# Editing a nanobody against a TetR-family regulator

The starting design is a 120-residue nanobody with no clearly defined position on its target, a TetR-family transcriptional regulator from Bhargavaea (possibly one domain of it). All complexes here are modelled, and all binding outcomes are predictions rather than measurements.

Target: MTQELLLQAALQLYAKHGYQGASMRKIAEEVGIKPASIYFFFKNKEELFREVFKRTLARHNDAMRKTLQRHTDEPVEKIFAAMLRTTVDHHAGDRDEMATYISLVISPPTPDFQKQLDDYFSSFSIWLADALNDALRRDFPDITESEATSVIGQYVLLANGIFWSINIFSPNELAFQLRMAEQMLQASFTALQKKHN

Starting nanobody: EVQLVESGGGLVQAGGSLRLSCAASGFRYLILEMTWYRQAPGKEREWVAAIDFTGEITYADSVKGRFTISRDNSKNTVYLQMNSLKPEDTAVYYCNVEIGYVFRPGRNYWGQGTQVTVSS

Predicted structure:
């Protein structure tokens, strides 16, 4: 309980003040414990934020994996659309978590965390590419490597474009952008269907 | 962990041919650009040829018409076919790969290099 409150306070302070401004003392005060007591839970600031960032990344990864699992038996175009929508839905409800995630991805606070991020996203990227390729080859057994890479690349481009825009656009603008991205993906699948069916 | 494995270097007589390979592994999906560089003894590293994800190709003037870059997307491998080799092509050849990640900035990675020696 106290450890979880400390992690949440750290995330909120990081989102507001950045890494340097989220001191161990401020985090302890936010939770209502003595500043010295935080070291009972975490050896130092790096250890606390390693756990904050680990959980932030794991929540994103879990949402994406659950979406794939829920939609695994649907047509591949619906799988791609669901995975795109999850990117928005996961982040849109928690601006502090989103701000932390963006800052973490763009500017990791330490070299050790940089390596952890590289390992994590390498594994995630491999999983995602394999999962999307498997779905494509299931529904389009004759799809070429070039065609599969193109469709997955369009998905990744659209997902990244919307992801970086979540904190910029109003809710209605974001919904419009998501609809446009879904239409672009559907057009790509329509073209693929005509070529292979 | 991203790994780059260069191969295909060696000793060849002037006018001969070699084919370099660079295989990227440790992720599968988003290779943005693959570039060959070379460094002769006592000289600065220079770029030689590049191919991006669209298939757009560029060459240094010194190798145009003799070198051909290509890729095999199914193997995440870039090739450099080097024909009509000259002693001045003698260098360590390095592969550089720009790798993109979902929801984070991309990174450039360097291979350890492969020696090409052209005897006159």
């Amino acid at each position: 309980m106290t450890q979880e409150l400390l992690l949440q306070a750290a995330l909120q302070l990081y989102a507001k003040h950045g890494y340097q401004g989220a001191s161990m003392r401020k985090i302890a005060e936010e939770v209502g414990i003595k500043p010295a007591s935080i070291y009972f839970f975490f050896k130092n600031k790096e250890e606390l934020f390693r756990e904050v960032f680990k959980r932030t990344l794991a929540r994103h990864n879990d949402a994406m994996r659950k979406t794939l699992q829920r939609h695994t038996d649907e047509p591949v175009e619906k799988i791609f659309a669901a995975m795109l929508r999850t990117t928005v839905d996961h982040h849109a409800g928690d601006r502090d978590e989103m701000a932390t995630y963006i800052s973490l991805v763009i500017s990791p606070p330490t070299p050790d965390f940089q390596k952890q991020l590289d390992d994590y996203f390498s594994s995630f990227s491999i999983w995602l590419a394999d999962a999307l390729n498997d779905a494509l080859r299931r529904d389009f057994p004759d799809i070429t490597e070039s065609e599969a890479t193109s469709v997955i690349g369009q998905y990744v481009l659209l997902a990244n474009g919307i992801f970086w825009s979540i904190n910029i656009f109003s809710p209605n603008e974001l919904a419009f952008q998501l609809r446009m991205a879904e239409q672009m993906l559907q057009a790509s699948f329509t073209a693929l269907q005509k070529k292979h069916n | 962990e991203v790994q780059l494995v260069e191969s295909g270097g060696g000793l060849v007589q002037a006018g001969g041919s070699l084919r370099l390979s660079c295989a990227a592994s440790g992720f599968r999906y988003l290779i943005l650009e693959m570039t060959w560089y070379r460094q002769a003894p006592g000289k600065e590293r220079e770029w030689v040829a590049a191919i991006d994800f669209t298939g757009e190709i560029t060459y240094a003037d010194s190798v145009k018409g003799r070198f051909t870059i290509s890729r095999d997307n199914s193997k995440n491998t870039v090739y450099l076919q080097m024909n009509s080799l000259k002693p001045e092509d003698t260098a360590v050849y390095y592969c550089n790969v720009e790798i993109g990640y979902v929801f984070r900035p991309g990174r450039n990675y360097w291979g350890q290099g492969t020696q090409v020696t052209v005897s006159s």

Numbering is sequential along each chain, with no antibody scheme. Edited residues are the nanobody's, and those they touch are the target's. Each design is built from and compared with the current lead, initially the starting nanobody.

## Tyr101 to Trp

Problem: Tyr101, in the CDR3 loop, has no known contacts. Should Trp there bind worse than the current lead?

Solution: No, predicted binding is about the same. A larger aromatic ring leaves the pose unresolved.

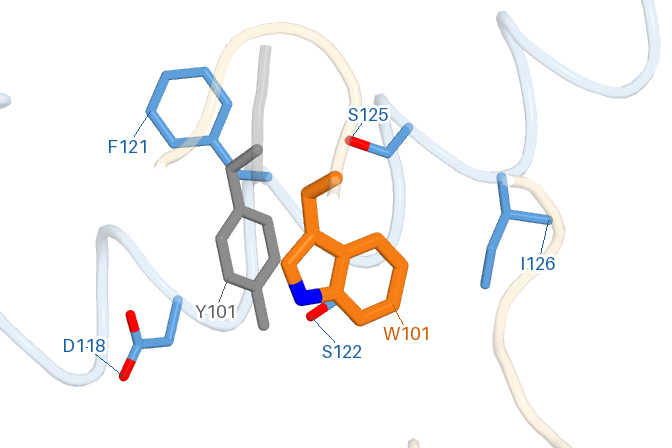
Tyr101 to Trp, old side chain gray and new orange, with target Phe121 and Ser125 in blue. The close-ups each come from a single predicted structure, whose polar contacts are dashed; a bond that most other predictions lack is treated as absent in the text.

## Val102 to Ser

Problem: Neighboring Val102 also lacks defined contacts. Does Ser strengthen the hold?

Solution: No, predicted binding weakens. The pose remains uncertain, but losing a hydrophobic side chain may be the cost.

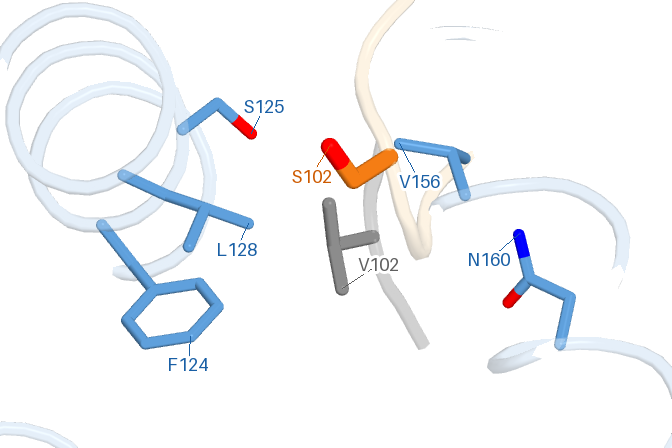
Val102 to Ser, with target Phe124 and Leu128.

## Tyr101 to Glu, Val102 to Leu, Phe103 to Leu

Problem: None of these CDR3 residues has established partners. Which way does affinity move with all three edits?

Solution: Downward, in the prediction. No reliable pose emerges to explain why.

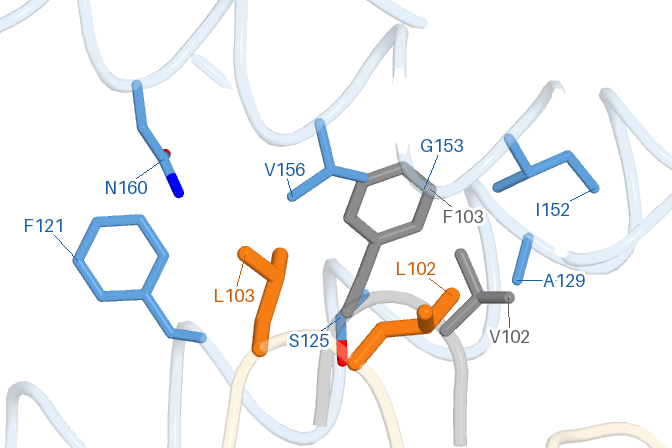
Phe103 to Leu and Val102 to Leu, old binder laid onto the new pose, with target Phe121 and Val156.

## Tyr29 to Gly

Problem: Tyr29, in CDR1, has no assigned contacts. Does Gly do anything to binding?

Solution: Yes, it weakens predicted binding. The pose stays undefined, though the missing ring may have offered useful packing surface.

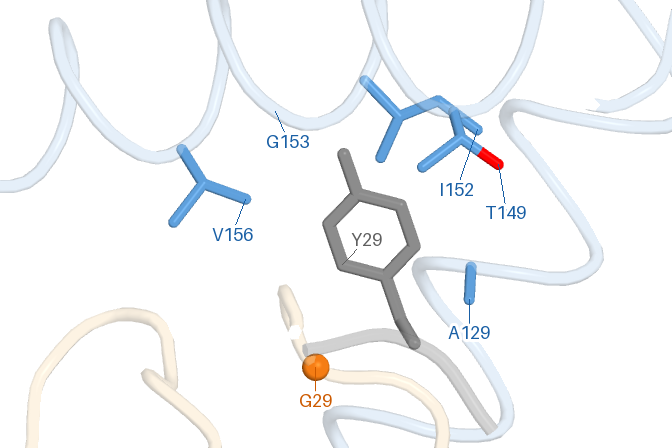
Tyr29 to Gly, with target Thr149 and Ile152.

## Tyr101 to Leu

Problem: Tyr101 still has no known partners. Should Leu bind worse than the current lead?

Solution: No, it should bind better, and becomes the current lead. The nanobody settles against the target's helices, with Leu101 against Ser125. Leucine's shape probably fits where aromatic rings crowd.

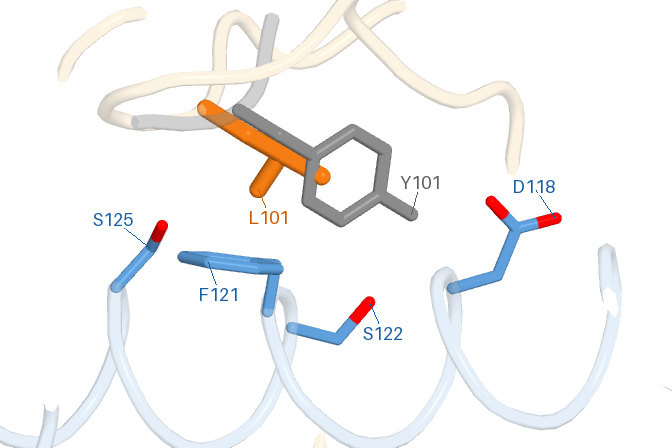
Tyr101 to Leu, with target Phe121 and Ser125.

## Tyr29 to Gly, Leu30 to Ile, Leu101 to Tyr

Problem: Tyr29 hydrogen-bonds to target Asn133 and lies against Ala148, Thr149 and Ile152. CDR1's Leu30 touches Gly153 and Val156, and Leu101 touches Ser125. Do these edits strengthen the hold?

Solution: No, predicted binding gets far weaker, and the pose dissolves. Gly29 and Tyr101 were each unfavorable earlier, while Ile30's share is unknown.

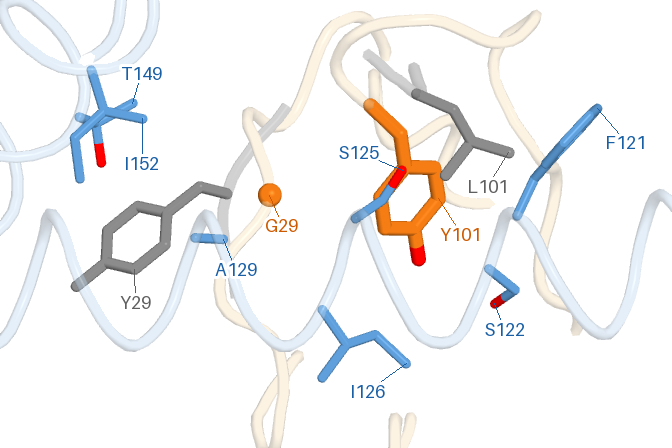
Tyr29 to Gly and Leu101 to Tyr, with target Ser125 and Ile152.

## Tyr29 to His, Leu101 to Tyr, Phe103 to Gly

Problem: Tyr29 and Leu101 sit as before. Phe103 nestles among target His60, Thr87, Phe124, Ala159, Asn160 and Phe163. Where does affinity move with these edits?

Solution: Sharply downward in the model, with no dependable pose. Emptying Phe103's pocket and undoing Leu101 may both contribute.

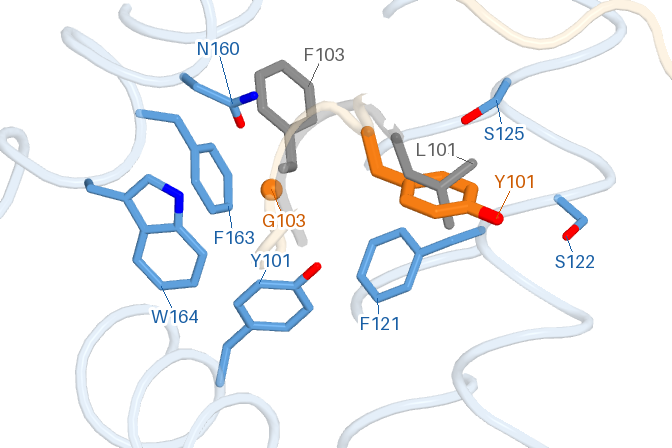
Phe103 to Gly and Leu101 to Tyr, with target Asn160 and Phe163.

## Tyr29 to His

Problem: Tyr29 bonds to target Asn133 and rests on the patch around Ile152. Does His alone affect binding?

Solution: Not really, it is predicted to be neutral, so Tyr stays. His keeps the Asn133 bond and Ile152 contact, which may suffice, although Ala148, Thr149 and some CDR3 packing are lost.

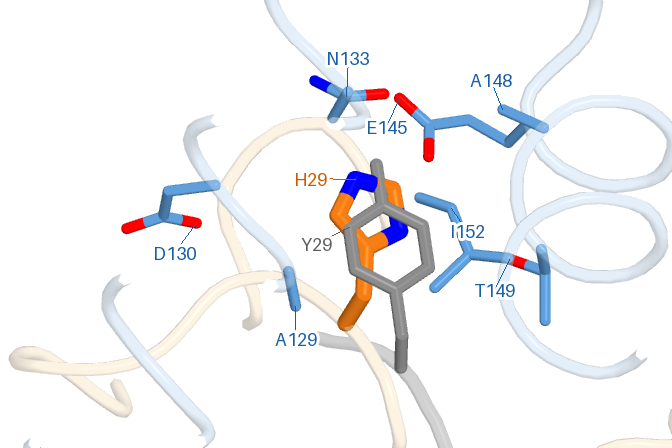
Tyr29 to His, with target Asn133 and Ile152.

## Phe103 to Leu, Pro105 to Gly, Arg107 to Gln

Problem: In CDR3, Phe103 fills its pocket, Pro105 touches target Val105, and Arg107 engages Asp118, Asp119 and Ser122. Should this variant bind worse?

Solution: Yes, far worse by prediction, with no settled pose. Losing an aromatic ring, loop rigidity or the Asp119 salt bridge could each matter.

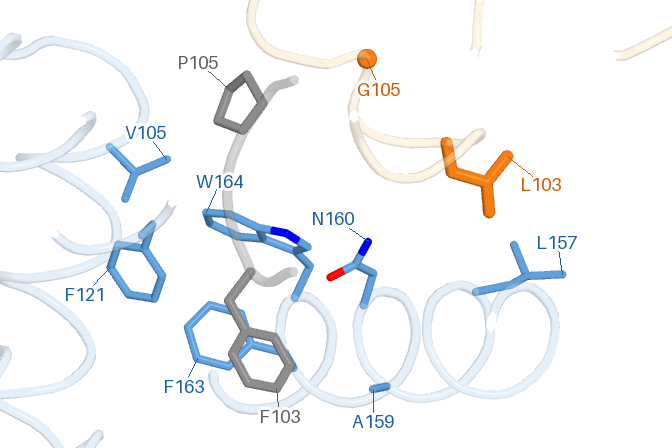
Phe103 to Leu and Pro105 to Gly, laid onto the earlier pose, with target Val105 and Phe163.

## Val102 to Asn

Problem: Val102 sits against target Phe124, Leu128 and Val156, its backbone bonded to Ser125. Does Asn strengthen the hold?

Solution: No, predicted binding falls steeply and the pose becomes uncertain. Like Ser, Asn probably pays for burying a polar group among hydrophobic residues.

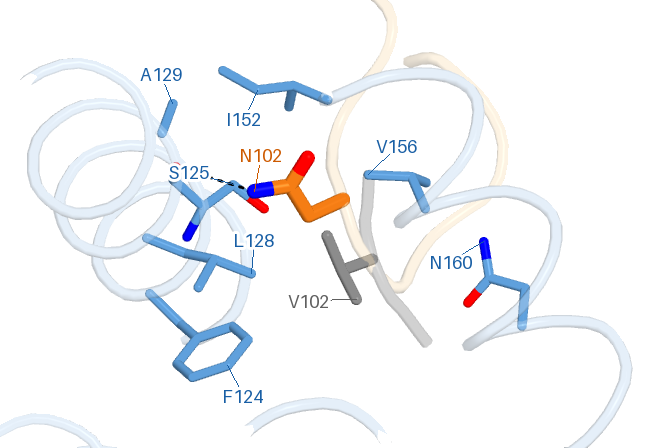
Val102 to Asn, with target Phe124, Leu128 and Val156.

## Arg104 to Tyr

Problem: CDR3's Arg104 touches target Val105 and Phe121 and forms a salt bridge with Asp118. Which way does Tyr move affinity?

Solution: Strongly upward in the prediction, making this the current lead. Tyr keeps those partners, adds Leu117 and hydrogen-bonds to Asp118. Its ring likely suits this largely hydrophobic patch while its hydroxyl satisfies the acid.

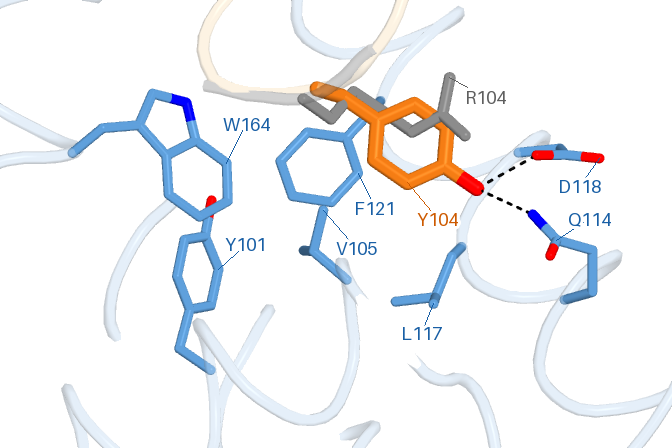
Arg104 to Tyr, with target Leu117, Asp118 and Phe121.

## Arg28 to Lys, Leu30 to Asn, Pro105 to Val

Problem: CDR1's Arg28 pairs with target Glu145, near the like-charged Arg137. Leu30 touches Val156, and Pro105 touches target Val105. Do these edits affect binding?

Solution: Yes, they greatly weaken predicted binding. Lys keeps the salt bridge, but the other new residues only graze their partners, and binder Tyr29 and Val102 lose some packing. A looser fit across both loops may be responsible.

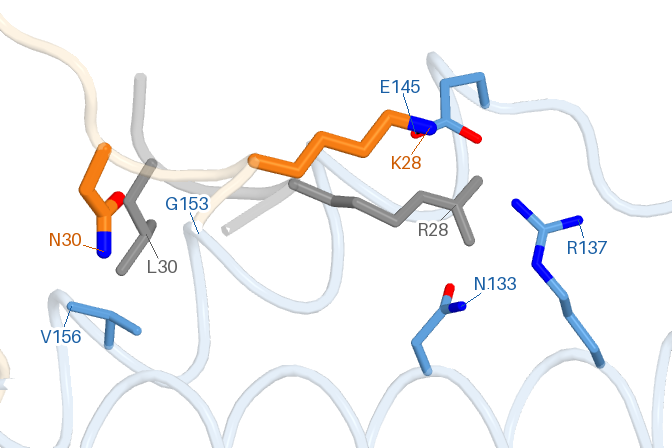
Arg28 to Lys and Leu30 to Asn, with target Glu145 and Val156.

## Tyr104 to Gly

Problem: Tyr104 covers target Val105, Leu117 and Phe121 and bonds to Asp118. Should Gly bind worse?

Solution: Yes, predicted binding is worse. Gly merely brushes Phe121 and Trp164. Binder Pro105 now reaches Phe121, but apparently cannot replace the ring and its hydrogen bond.

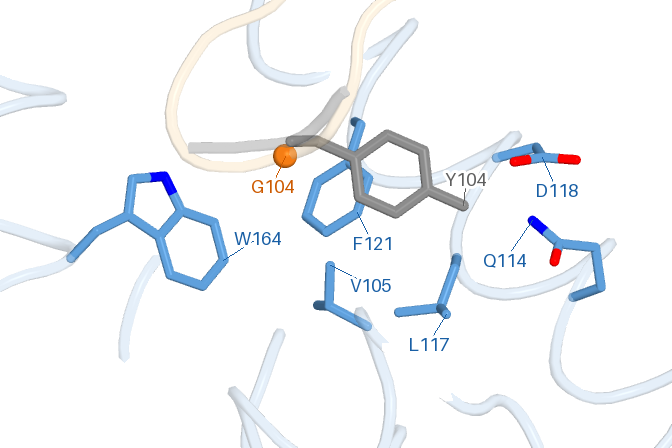
Tyr104 to Gly, with target Asp118, Phe121 and Trp164.

## Leu101 to His, Val102 to Tyr, Tyr104 to Val

Problem: Leu101 touches target Phe121, Ser122 and Ser125, Val102 meets the Leu128 patch, and Tyr104 bonds to Asp118. Do these edits strengthen the hold?

Solution: No, predicted binding is far weaker, with no reliable pose. Tyr102 may be too bulky and Val104 too short, but neither is tested alone.

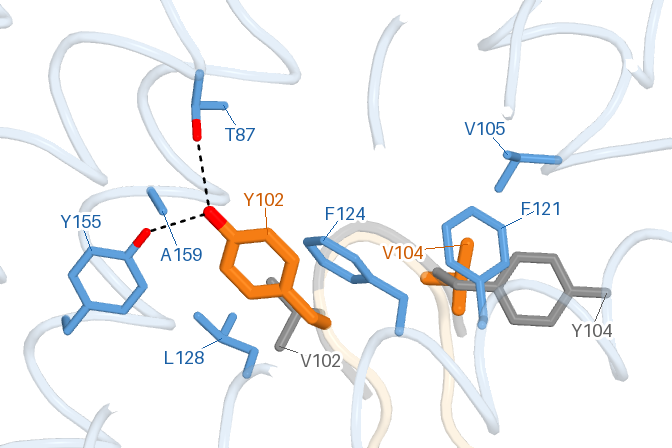
Val102 to Tyr and Tyr104 to Val, with target Phe121 and Leu128.

## Arg28 to Lys

Problem: Arg28 lies near target Glu145 and Arg137. Where does affinity move with Lys alone?

Solution: Predicted affinity stays put, and Arg remains. Lys makes no lasting contact, suggesting that the salt bridge adds little, perhaps offset by repulsion from Arg137.

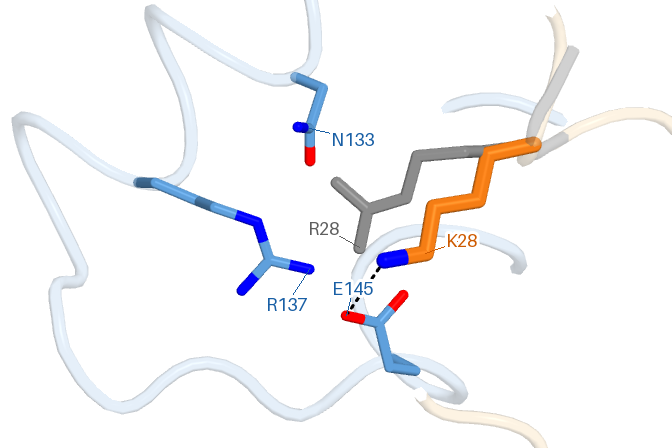
Arg28 to Lys, with target Arg137 and Glu145.

## Arg28 to Gln, Leu101 to Ser, Phe103 to Glu

Problem: Arg28 pairs with target Glu145, Leu101 rests on Phe121 and Ser125, and Phe103 occupies its pocket. Do these edits affect binding?

Solution: Yes, predicted binding weakens greatly, and no clear pose survives. Burying a charge in an aromatic pocket is a plausible cause, though not isolated.

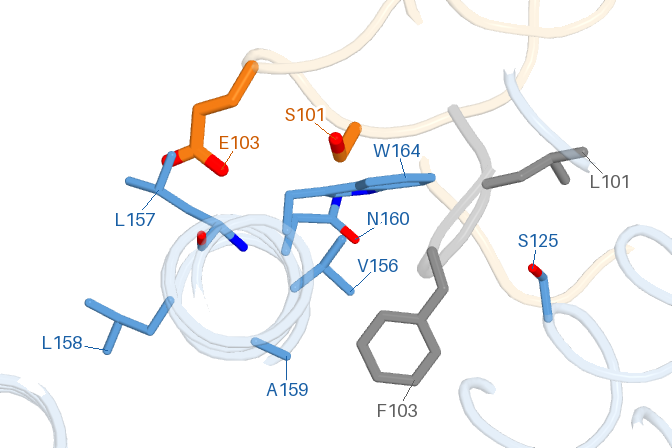
Phe103 to Glu and Leu101 to Ser, laid onto the earlier pose, with target Ser125 and Asn160.

## Tyr29 to His, Ile99 to Val, Gly100 to Met

Problem: Tyr29 bonds to target Asn133, while CDR3's Ile99 and Gly100 make no lasting contacts. Should this variant bind worse?

Solution: No, it should bind better, and all three edits enter the current lead. His29 bonds to Asn133 and Thr149, while Val99 stays clear of the target. Met100 takes over Val156 from binder Leu30, which shifts to Ser125 and Ala129. Since His29 was neutral earlier, Met's added packing may help, but the credit cannot be separated.

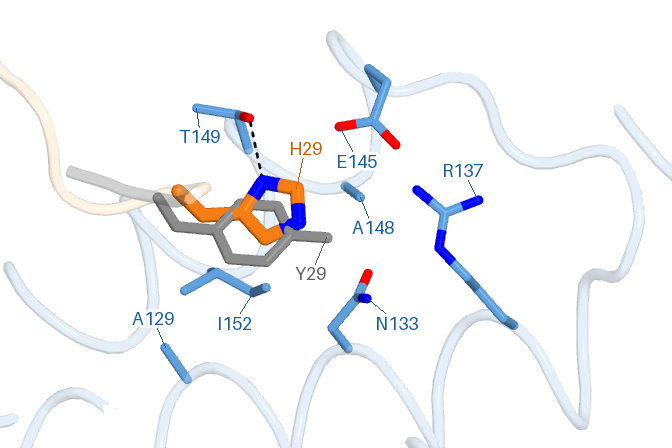
Tyr29 to His, with target Asn133, Thr149 and Ile152.

## Leu101 to Ile

Problem: Leu101 touches target Phe121 and Ser125, its backbone bonded to Asn160. Does Ile strengthen the hold?

Solution: No, predicted binding gets far weaker. Only the Phe121 contact remains. Ile branches nearer the backbone, which probably disturbs the loop's fit.

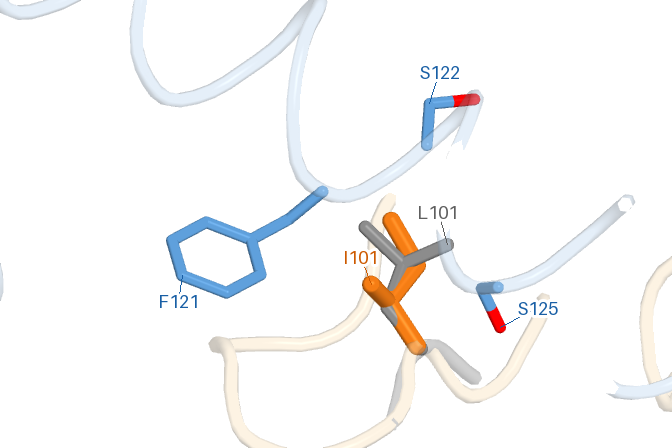
Leu101 to Ile, with target Phe121 and Ser125.

## The final design and what the target wants

The best design carries Tyr29 to His, Ile99 to Val, Gly100 to Met, Tyr101 to Leu and Arg104 to Tyr. It has a well-defined modelled interface and is predicted to bind far better than the start.

Final nanobody: EVQLVESGGGLVQAGGSLRLSCAASGFRHLILEMTWYRQAPGKEREWVAAIDFTGEITYADSVKGRFTISRDNSKNTVYLQMNSLKPEDTAVYYCNVEVMLVFYPGRNYWGQGTQVTVSS

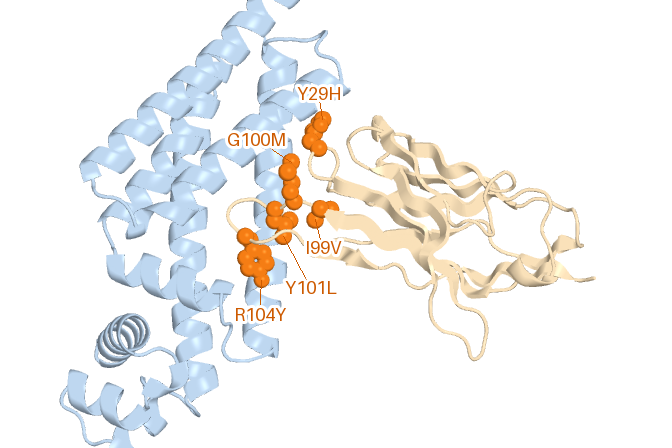
The final complex, target pale blue and nanobody pale orange, with changed side chains as orange spheres.

The predictions favor a largely hydrophobic CDR3 laid against the target's helices, with binder positions 101 to 104 carrying the interface. Position 101 prefers Leu against target Phe121 and Ser125. Position 102 suits a compact nonpolar Val beside Phe124, Leu128 and Val156. Phe103 fills the pocket near Phe163, although it was only ever edited alongside other residues. Position 104 prefers Tyr, combining packing with a hydrogen bond to Asp118.

Around this core, the models favor Tyr or His at binder position 29, bonding to target Asn133, and accommodate Met100 against Val156. Position 28 tolerates Arg or Lys. They disfavor Ile or aromatic rings at 101, polar side chains at 102, and glycine at 29 or 104.